# A nanobody meets a tryptophan

Let's begin with a tryptophan. It sits on a helix of our target, a DNA polymerase beta-like N-terminal domain-containing protein from Chloroflexota, and offers a broad aromatic ring at a site rich in charged residues. Every structure and outcome here is a computer's prediction, and none comes from an experiment.

The target: MSNEEISSIFRELADLLIQKKENWFKIRSYRKVADEIDKLPVDLSVLSNENRLREIPGVGDAIEKKIKEILTTGKLQLIERLKSEIEEELIEKPR

The starting nanobody: QVQLQESGGGLVQAGGSLRLSCAASGRTGGLDIMGWFRQAPGKEREFVAAIVRSGGITYDADSVKGRFAISRDNAKNTVYLQMNSLKPEDTAVYYCAADAWVRIGGYRQWRLYWGQGTQVTVSS

Here is the predicted structure of the unmutated complex.
Amino acid sequence: MSNEEISSIFRELADLLIQKKENWFKIRSYRKVADEIDKLPVDLSVLSNENRLREIPGVGDAIEKKIKEILTTGKLQLIERLKSEIEEELIEKPR
Amino acid sequence: QVQLQESGGGLVQAGGSLRLSCAASGRTGGLDIMGWFRQAPGKEREFVAAIVRSGGITYDADSVKGRFAISRDNAKNTVYLQMNSLKPEDTAVYYCAADAWVRIGGYRQWRLYWGQGTQVTVSS
């Protein structure tokens, strides 16, 4: 996966968290990480294989785990869960 | 590159109301989520309310839910906080905050901007 594809996933997560009315600073952390990923001179997979993900500004334990999940599975389960929750809310509250 | 200027703070009796305004100026084309934080003496800055660019989604802290209402006028690049049923516990410096993006090298870069703050004092 390209860095651009991965940063796009984090931006999608931030947009879903906005819809779920999540904490503003949590939303910002994902937007910031997406920005930092776009600026990287090397692929995220290289940094992950070298155990250097934490060198990326804004990447702590939780975000490192999410990056590794995306690199290994091609998606983020949290995004799928949030999409499902939002879809259920629309069906159960039609107005 | 974005300046935020708050107004409308002051002294008010418990149970009263105030309306805060925050006008954004400068390079405002990338403005997105805007909102309010507050800091009481001896406490950390805490979230109060936020509103997305479209105005269709608002966020309220539990401590102000039902009493404060956030709104925005995108033509004026201004966000408002209507504060009703004020309590002494609402006494704080209120800060406007905004997320805005700028484009650098073909990429979006999100920046968080803060106002200087406006004092709200609620007396009993």
């Amino acid at each position: 996966m390209s860095n651009e594809e991965i940063s796009s996933i984090f931006r999608e997560l931030a947009d879903l968290l906005i819809q779920k009315k999540e904490n503003w600073f949590k939303i910002r952390s994902y937007r910031k990480v997406a920005d930092e990923i776009d600026k990287l001179p090397v692929d995220l997979s290289v940094l992950s294989n070298e155990n250097r993900l934490r060198e990326i500004p804004g990447v702590g334990d939780a975000i490192e785990k999410k990056i590794k999940e995306i690199l290994t599975t091609g998606k983020l389960q949290l995004i799928e869960r949030l999409k499902s929750e939002i879809e259920e809310e629309l069906i159960e509250k039609p107005r | 590159q974005v300046q935020l200027q708050e107004s409308g703070g002051g002294l008010v009796q418990a149970g009263g109301s105030l309306r805060l305004s925050c006008a954004a100026s400068g390079r405002t084309g990338g403005l997105d989520i805007m909102g309010w934080f507050r800091q009481a003496p001896g406490k950390e800055r805490e979230f109060v309310a936020a509103i997305v660019r479209s105005g269709g989604i608002t966020y309220d802290a539990d401590s102000v839910k039902g009493r404060f209402a956030i709104s925005r006028d995108n033509a004026k690049n201004t966000v408002y906080l209507q504060m009703n049923s004020l309590k002494p516990e609402d006494t704080a410096v209120y800060y406007c905050a905004a997320d805005a993006w700028v484009r650098i090298g073909g990429y979006r870069q999100w920046r968080l901007y803060w106002g200087q703050g406006t004092q709200v004092t609620v007396s009993s």

Numbering runs sequentially along each chain, with no antibody scheme. Our tryptophan is the target's Trp24, and around it gather the binder's Ile33, Phe37, Phe47, Ala50, Ala97 and Asp99. Each round tries a mutation on the current lead, the best design so far.

## Round 1: I57R

The binder's Ile57, in CDR2, rests against the target's Gln19 and Lys21. With arginine there, the design is predicted to bind worse, and its placement becomes uncertain. A positive charge beside Lys21 may be unwelcome. We keep isoleucine.

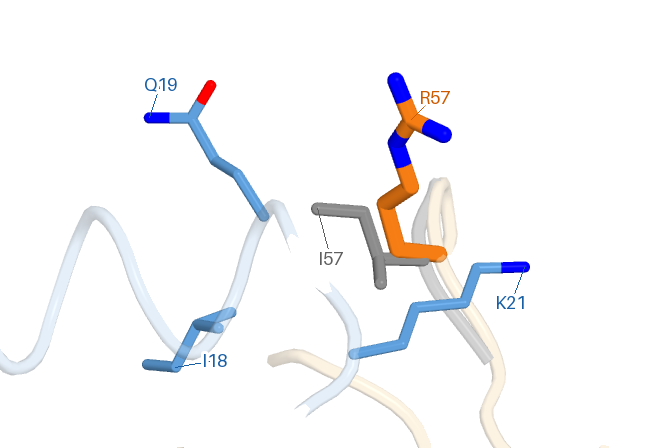
I57R overlaid on the earlier pose near the target's Ile18, Gln19 and Lys21, with the old side chain gray, the new one orange and target residues blue. Throughout, dashed lines are the polar contacts of just the one model drawn; the text follows the consensus of the predictions, so the two can differ.

## Round 2: D99P

In CDR3, Asp99 lies against the target's Trp24 and Arg28, hydrogen bonding to the first and forming a salt bridge with the second. Proline is predicted to bind far worse, with no reliable pose. It can make neither polar interaction and may also distort the loop.

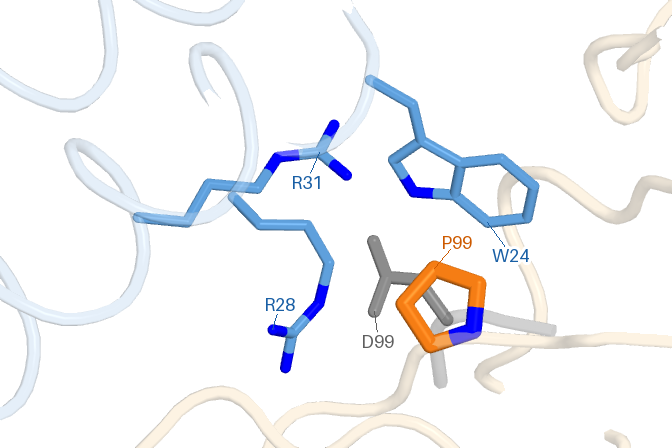
D99P overlaid on the earlier pose, with the target's Trp24, Arg28 and Arg31.

## Round 3: L112W

Also in CDR3, Leu112 leans on the target's Arg28. Put tryptophan there, and the prediction is worse binding. No dependable arrangement emerges, perhaps because the ring is too bulky. The starting design remains the current lead.

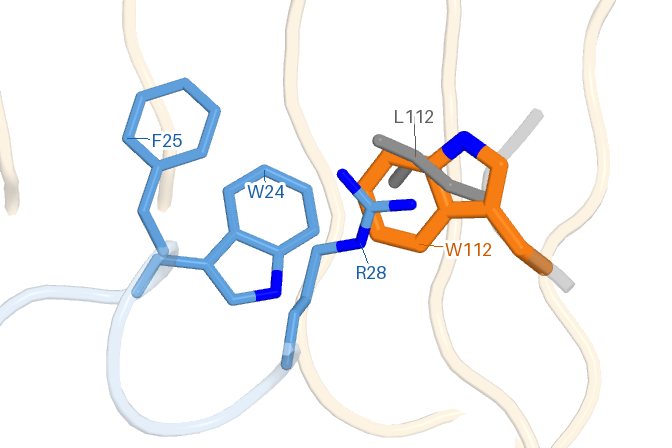
L112W beside the target's Trp24, Phe25 and Arg28.

## Round 4: W101Y

The binder's Trp101, in CDR3, has no consistent partner on the target. The tyrosine version is predicted to bind better. Tyr101 settles against the target's Arg11, while Asp99 stops packing against Trp24. Aromatic rings pair well with arginine, and this smaller one plausibly fits the spot better. We carry W101Y forward.

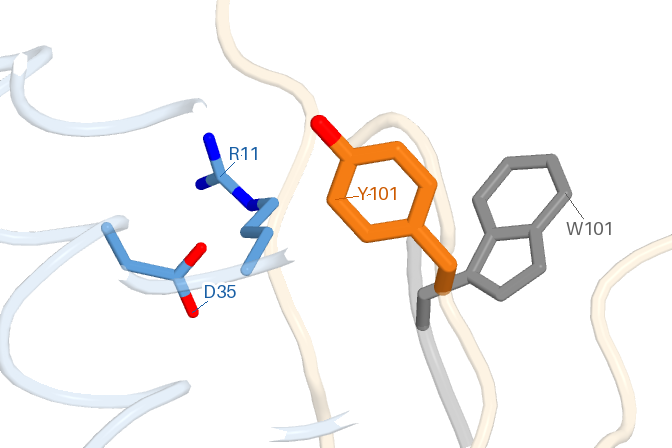
W101Y with the target's Arg11 and Asp35.

## Round 5: R111D

Now we reverse the charge of CDR3's Arg111, which only grazes the target's Arg28. Predicted binding is about the same. Aspartate is just as peripheral, probably too loosely engaged for its charge to matter. Nearby, Asp99 trades its hydrogen bond to Trp24 for packing. Arginine stays.

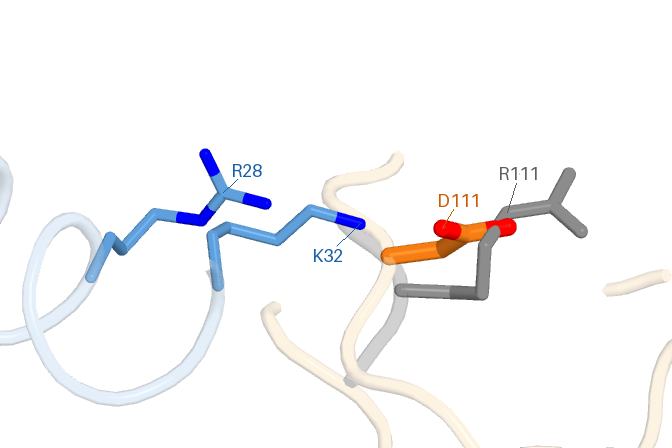
R111D near the target's Arg28 and Lys32.

## Round 6: D99E

Back to Asp99, with its hydrogen bond to the target's Trp24 and salt bridge to Arg28. Glutamate keeps the charge and adds a carbon. It is predicted to bind far worse, and cannot be placed with confidence. Apparently the acid must also sit at the right distance.

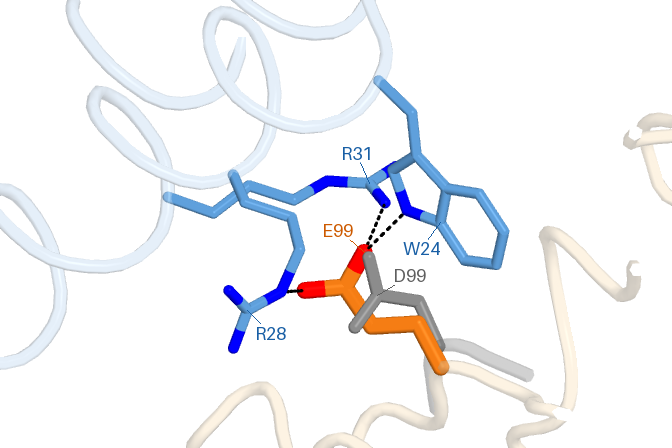
D99E with the target's Trp24, Arg28 and Arg31.

## Round 7: G35K

Gly35, in the binder's CDR1, just brushes the target's Trp24. A lysine here is predicted to bind far worse, leaving no trustworthy pose. Glycine probably makes room for the ring, and a long, charged side chain would intrude.

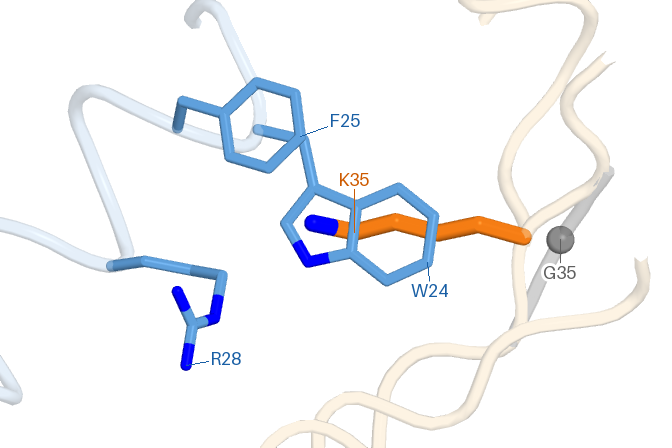
G35K overlaid on the earlier pose, by the target's Trp24, Phe25 and Arg28.

## Round 8: L112Q

What about glutamine in place of Leu112, the binder residue resting on the target's Arg28? It is predicted to bind worse. Yet Gln112 keeps that contact and adds a hydrogen bond to Arg28, while Asp99 regains its packing against Trp24. The contacts don't explain the decline, and we keep leucine.

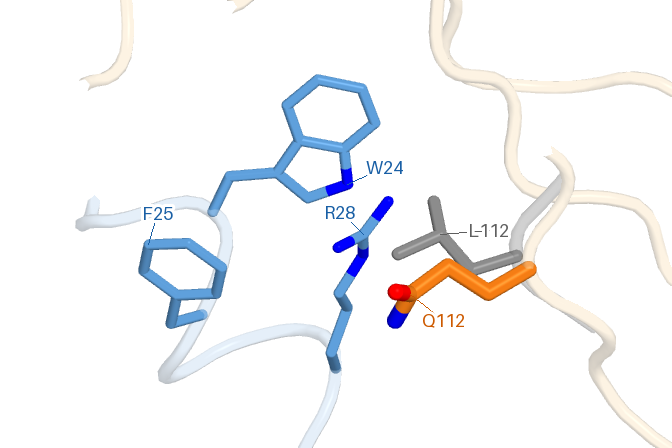
L112Q beside the target's Trp24, Phe25 and Arg28.

## Round 9: Y59G

Tyr59, in CDR2, lies against the target's Lys21 and hydrogen bonds to the backbone of Ile18. Strip it to glycine, and the design is predicted to bind far worse. The pose becomes doubtful, suggesting that this edge of the site needs a substantial side chain.

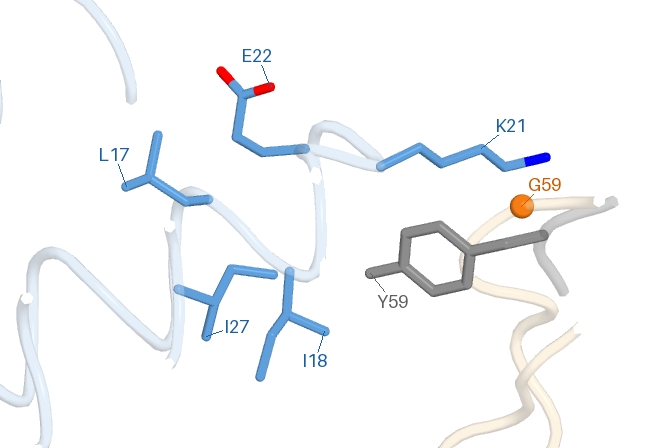
Y59G overlaid on the earlier pose, with the target's Leu17, Ile18, Lys21, Glu22 and Ile27.

## Round 10: D99K

This time lysine replaces the binder's Asp99, partner to the target's Trp24 and Arg28. Far worse binding is predicted, and no convincing complex forms. The likely trouble is a longer, positive side chain facing arginine. The W101Y design is still the current lead.

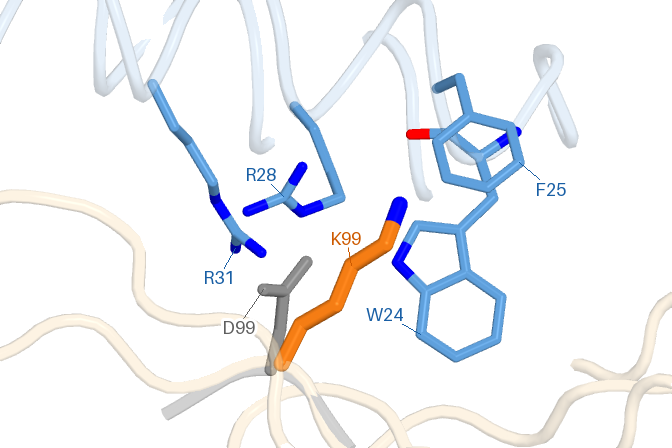
D99K overlaid on the earlier pose, near the target's Trp24, Phe25, Arg28 and Arg31.

## Round 11: A50T

Ala50, in CDR2, sits against the target's Trp24. Threonine, only a little larger, is predicted to bind far worse. It still touches the ring, but the binder's Phe47 no longer does, and Tyr59 loses its hydrogen bond to Ile18. New contacts, Asp99 with Arg31 and Leu112 with Trp24, do not compensate. The branched side chain seems to disturb a snug pocket, so alanine stays.

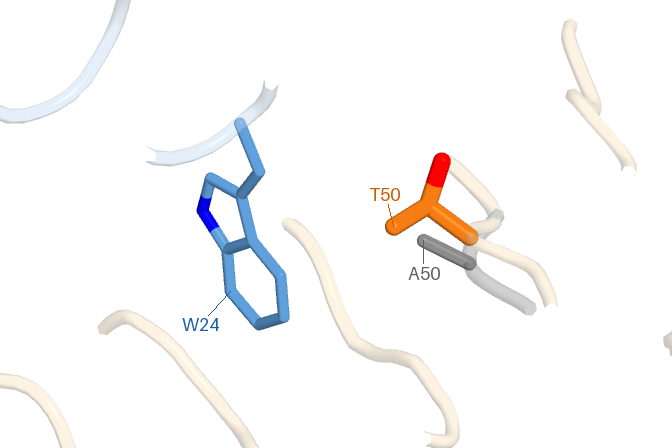
A50T against the target's Trp24.

## Round 12: I33M

Next is Ile33, in CDR1, another residue pressed against the target's Trp24. With methionine, the design is predicted to bind better. Met33 holds that contact and extends to the target's Ile18, likely because an unbranched, flexible chain can follow the hydrophobic surface further. The binder's Tyr101 gains a hydrogen bond to Asp35, as Gln109 loses contact with that residue. I33M joins the current lead.

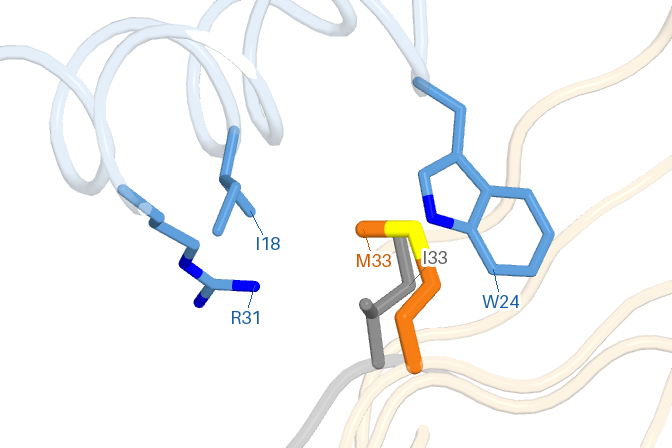
I33M with the target's Ile18, Trp24 and Arg31.

## Round 13: Y107H

In the current lead, CDR3's Tyr107 rests on the target's Lys39. Histidine leaves predicted binding essentially unchanged. It meets the same lysine, so either ring appears adequate, although Tyr59 slips away from the target's Ile27. We stay with tyrosine.

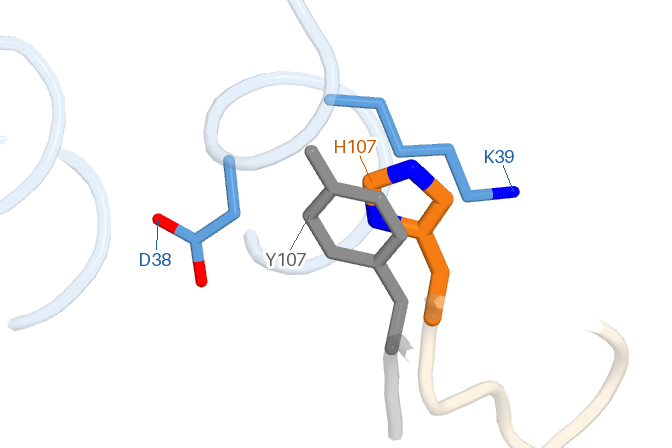
Y107H near the target's Asp38 and Lys39.

## Round 14: D99N

The binder's Asp99 now packs against the target's Arg28 and keeps its salt bridge there. Asparagine offers nearly the same shape without the charge. It is predicted to bind far worse, with its position unresolved. Alongside proline, glutamate and lysine, this suggests that both aspartate's charge and its short reach matter.

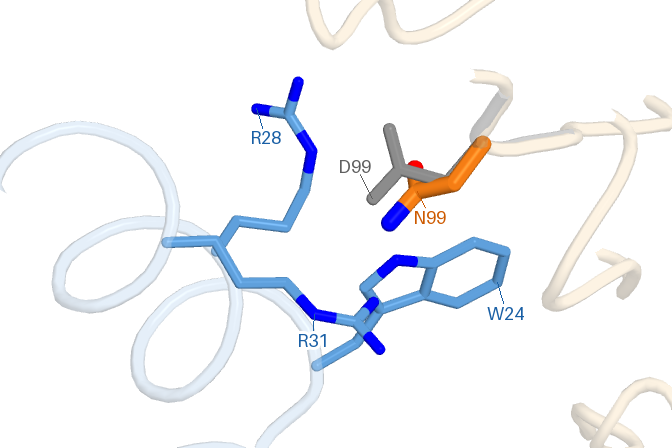
D99N overlaid on the earlier pose, with the target's Trp24, Arg28 and Arg31.

## Round 15: Y59W

The binder's Tyr59 currently touches the target's Ile18, Lys21 and Ile27, and hydrogen bonds to the Ile18 backbone. Tryptophan in its place is predicted to bind better. Trp59 covers Ile18 and Lys21, and hydrogen bonds to the backbone of Glu22 instead. Given the glycine result, a broad ring able to donate a hydrogen bond seems to suit this edge.

Elsewhere, Met33 reaches Ile27, Asp99 adds a salt bridge to Arg31, and Gln109 returns to Asp35. Tyr101 gives up its bond to Asp35, and Leu112 loses a contact with Phe25. We carry Y59W forward.

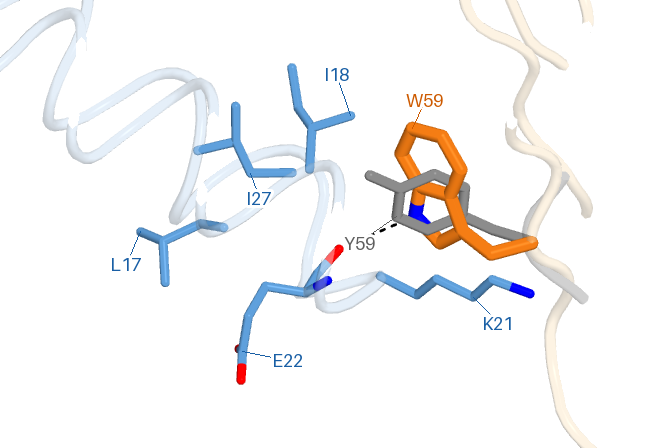
Y59W among the target's Leu17, Ile18, Lys21, Glu22 and Ile27.

## Round 16: L112D

Here aspartate replaces the binder's Leu112, which now touches the target's Trp24 and Arg28. The design is predicted to bind about as well as before. Asp112 forms a salt bridge with Arg28, but both it and Phe47 lose contact with Trp24. Charge pairing may offset the lost packing, a compensation that tryptophan and glutamine could not offer. Leucine stays.

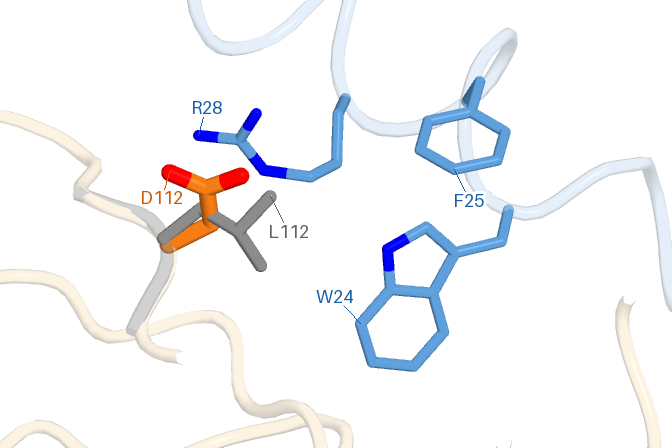
L112D beside the target's Trp24, Phe25 and Arg28.

## The design with I33M+Y59W+W101Y

The best design overall carries I33M+Y59W+W101Y. It is predicted to bind far better than the start, with a confidently modelled interface.

Its sequence: QVQLQESGGGLVQAGGSLRLSCAASGRTGGLDMMGWFRQAPGKEREFVAAIVRSGGITWDADSVKGRFAISRDNAKNTVYLQMNSLKPEDTAVYYCAADAYVRIGGYRQWRLYWGQGTQVTVSS

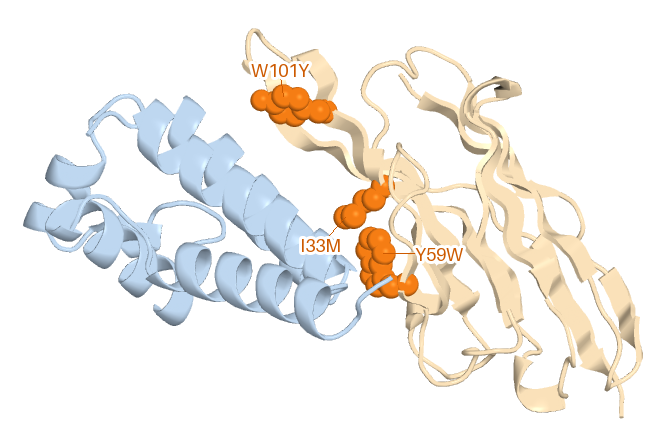
The final complex, with the target pale blue, the binder pale orange and the side chains that differ from the start as orange spheres.

## What this target wants

So we return to the target's Trp24. The predictions favor a close hydrophobic pocket around it, built from the binder's Met33, Phe37, Phe47, Ala50, Ala97 and Leu112, with Phe37 and Trp114 covering neighboring Phe25. Flexible methionine suits position 33, while positions 35 and 50 do best left small.

For the target's Arg28 and Arg31, they favor aspartate at binder position 99, where every replacement tried fares far worse. Asp32 also pairs with Arg31, and Trp110 lies against it. Toward the edges, aromatic rings are preferred: Trp59 over Ile18 and Lys21, and Tyr101 against Arg11. Positions 107 and 111 tolerate the swaps tried.

What the predictions discourage is crowding the Trp24 pocket, removing the ring at 59, adding positive charge at 57 or 99, and putting tryptophan or glutamine at 112. And as that glutamine shows, an extra hydrogen bond does not by itself mean better predicted binding.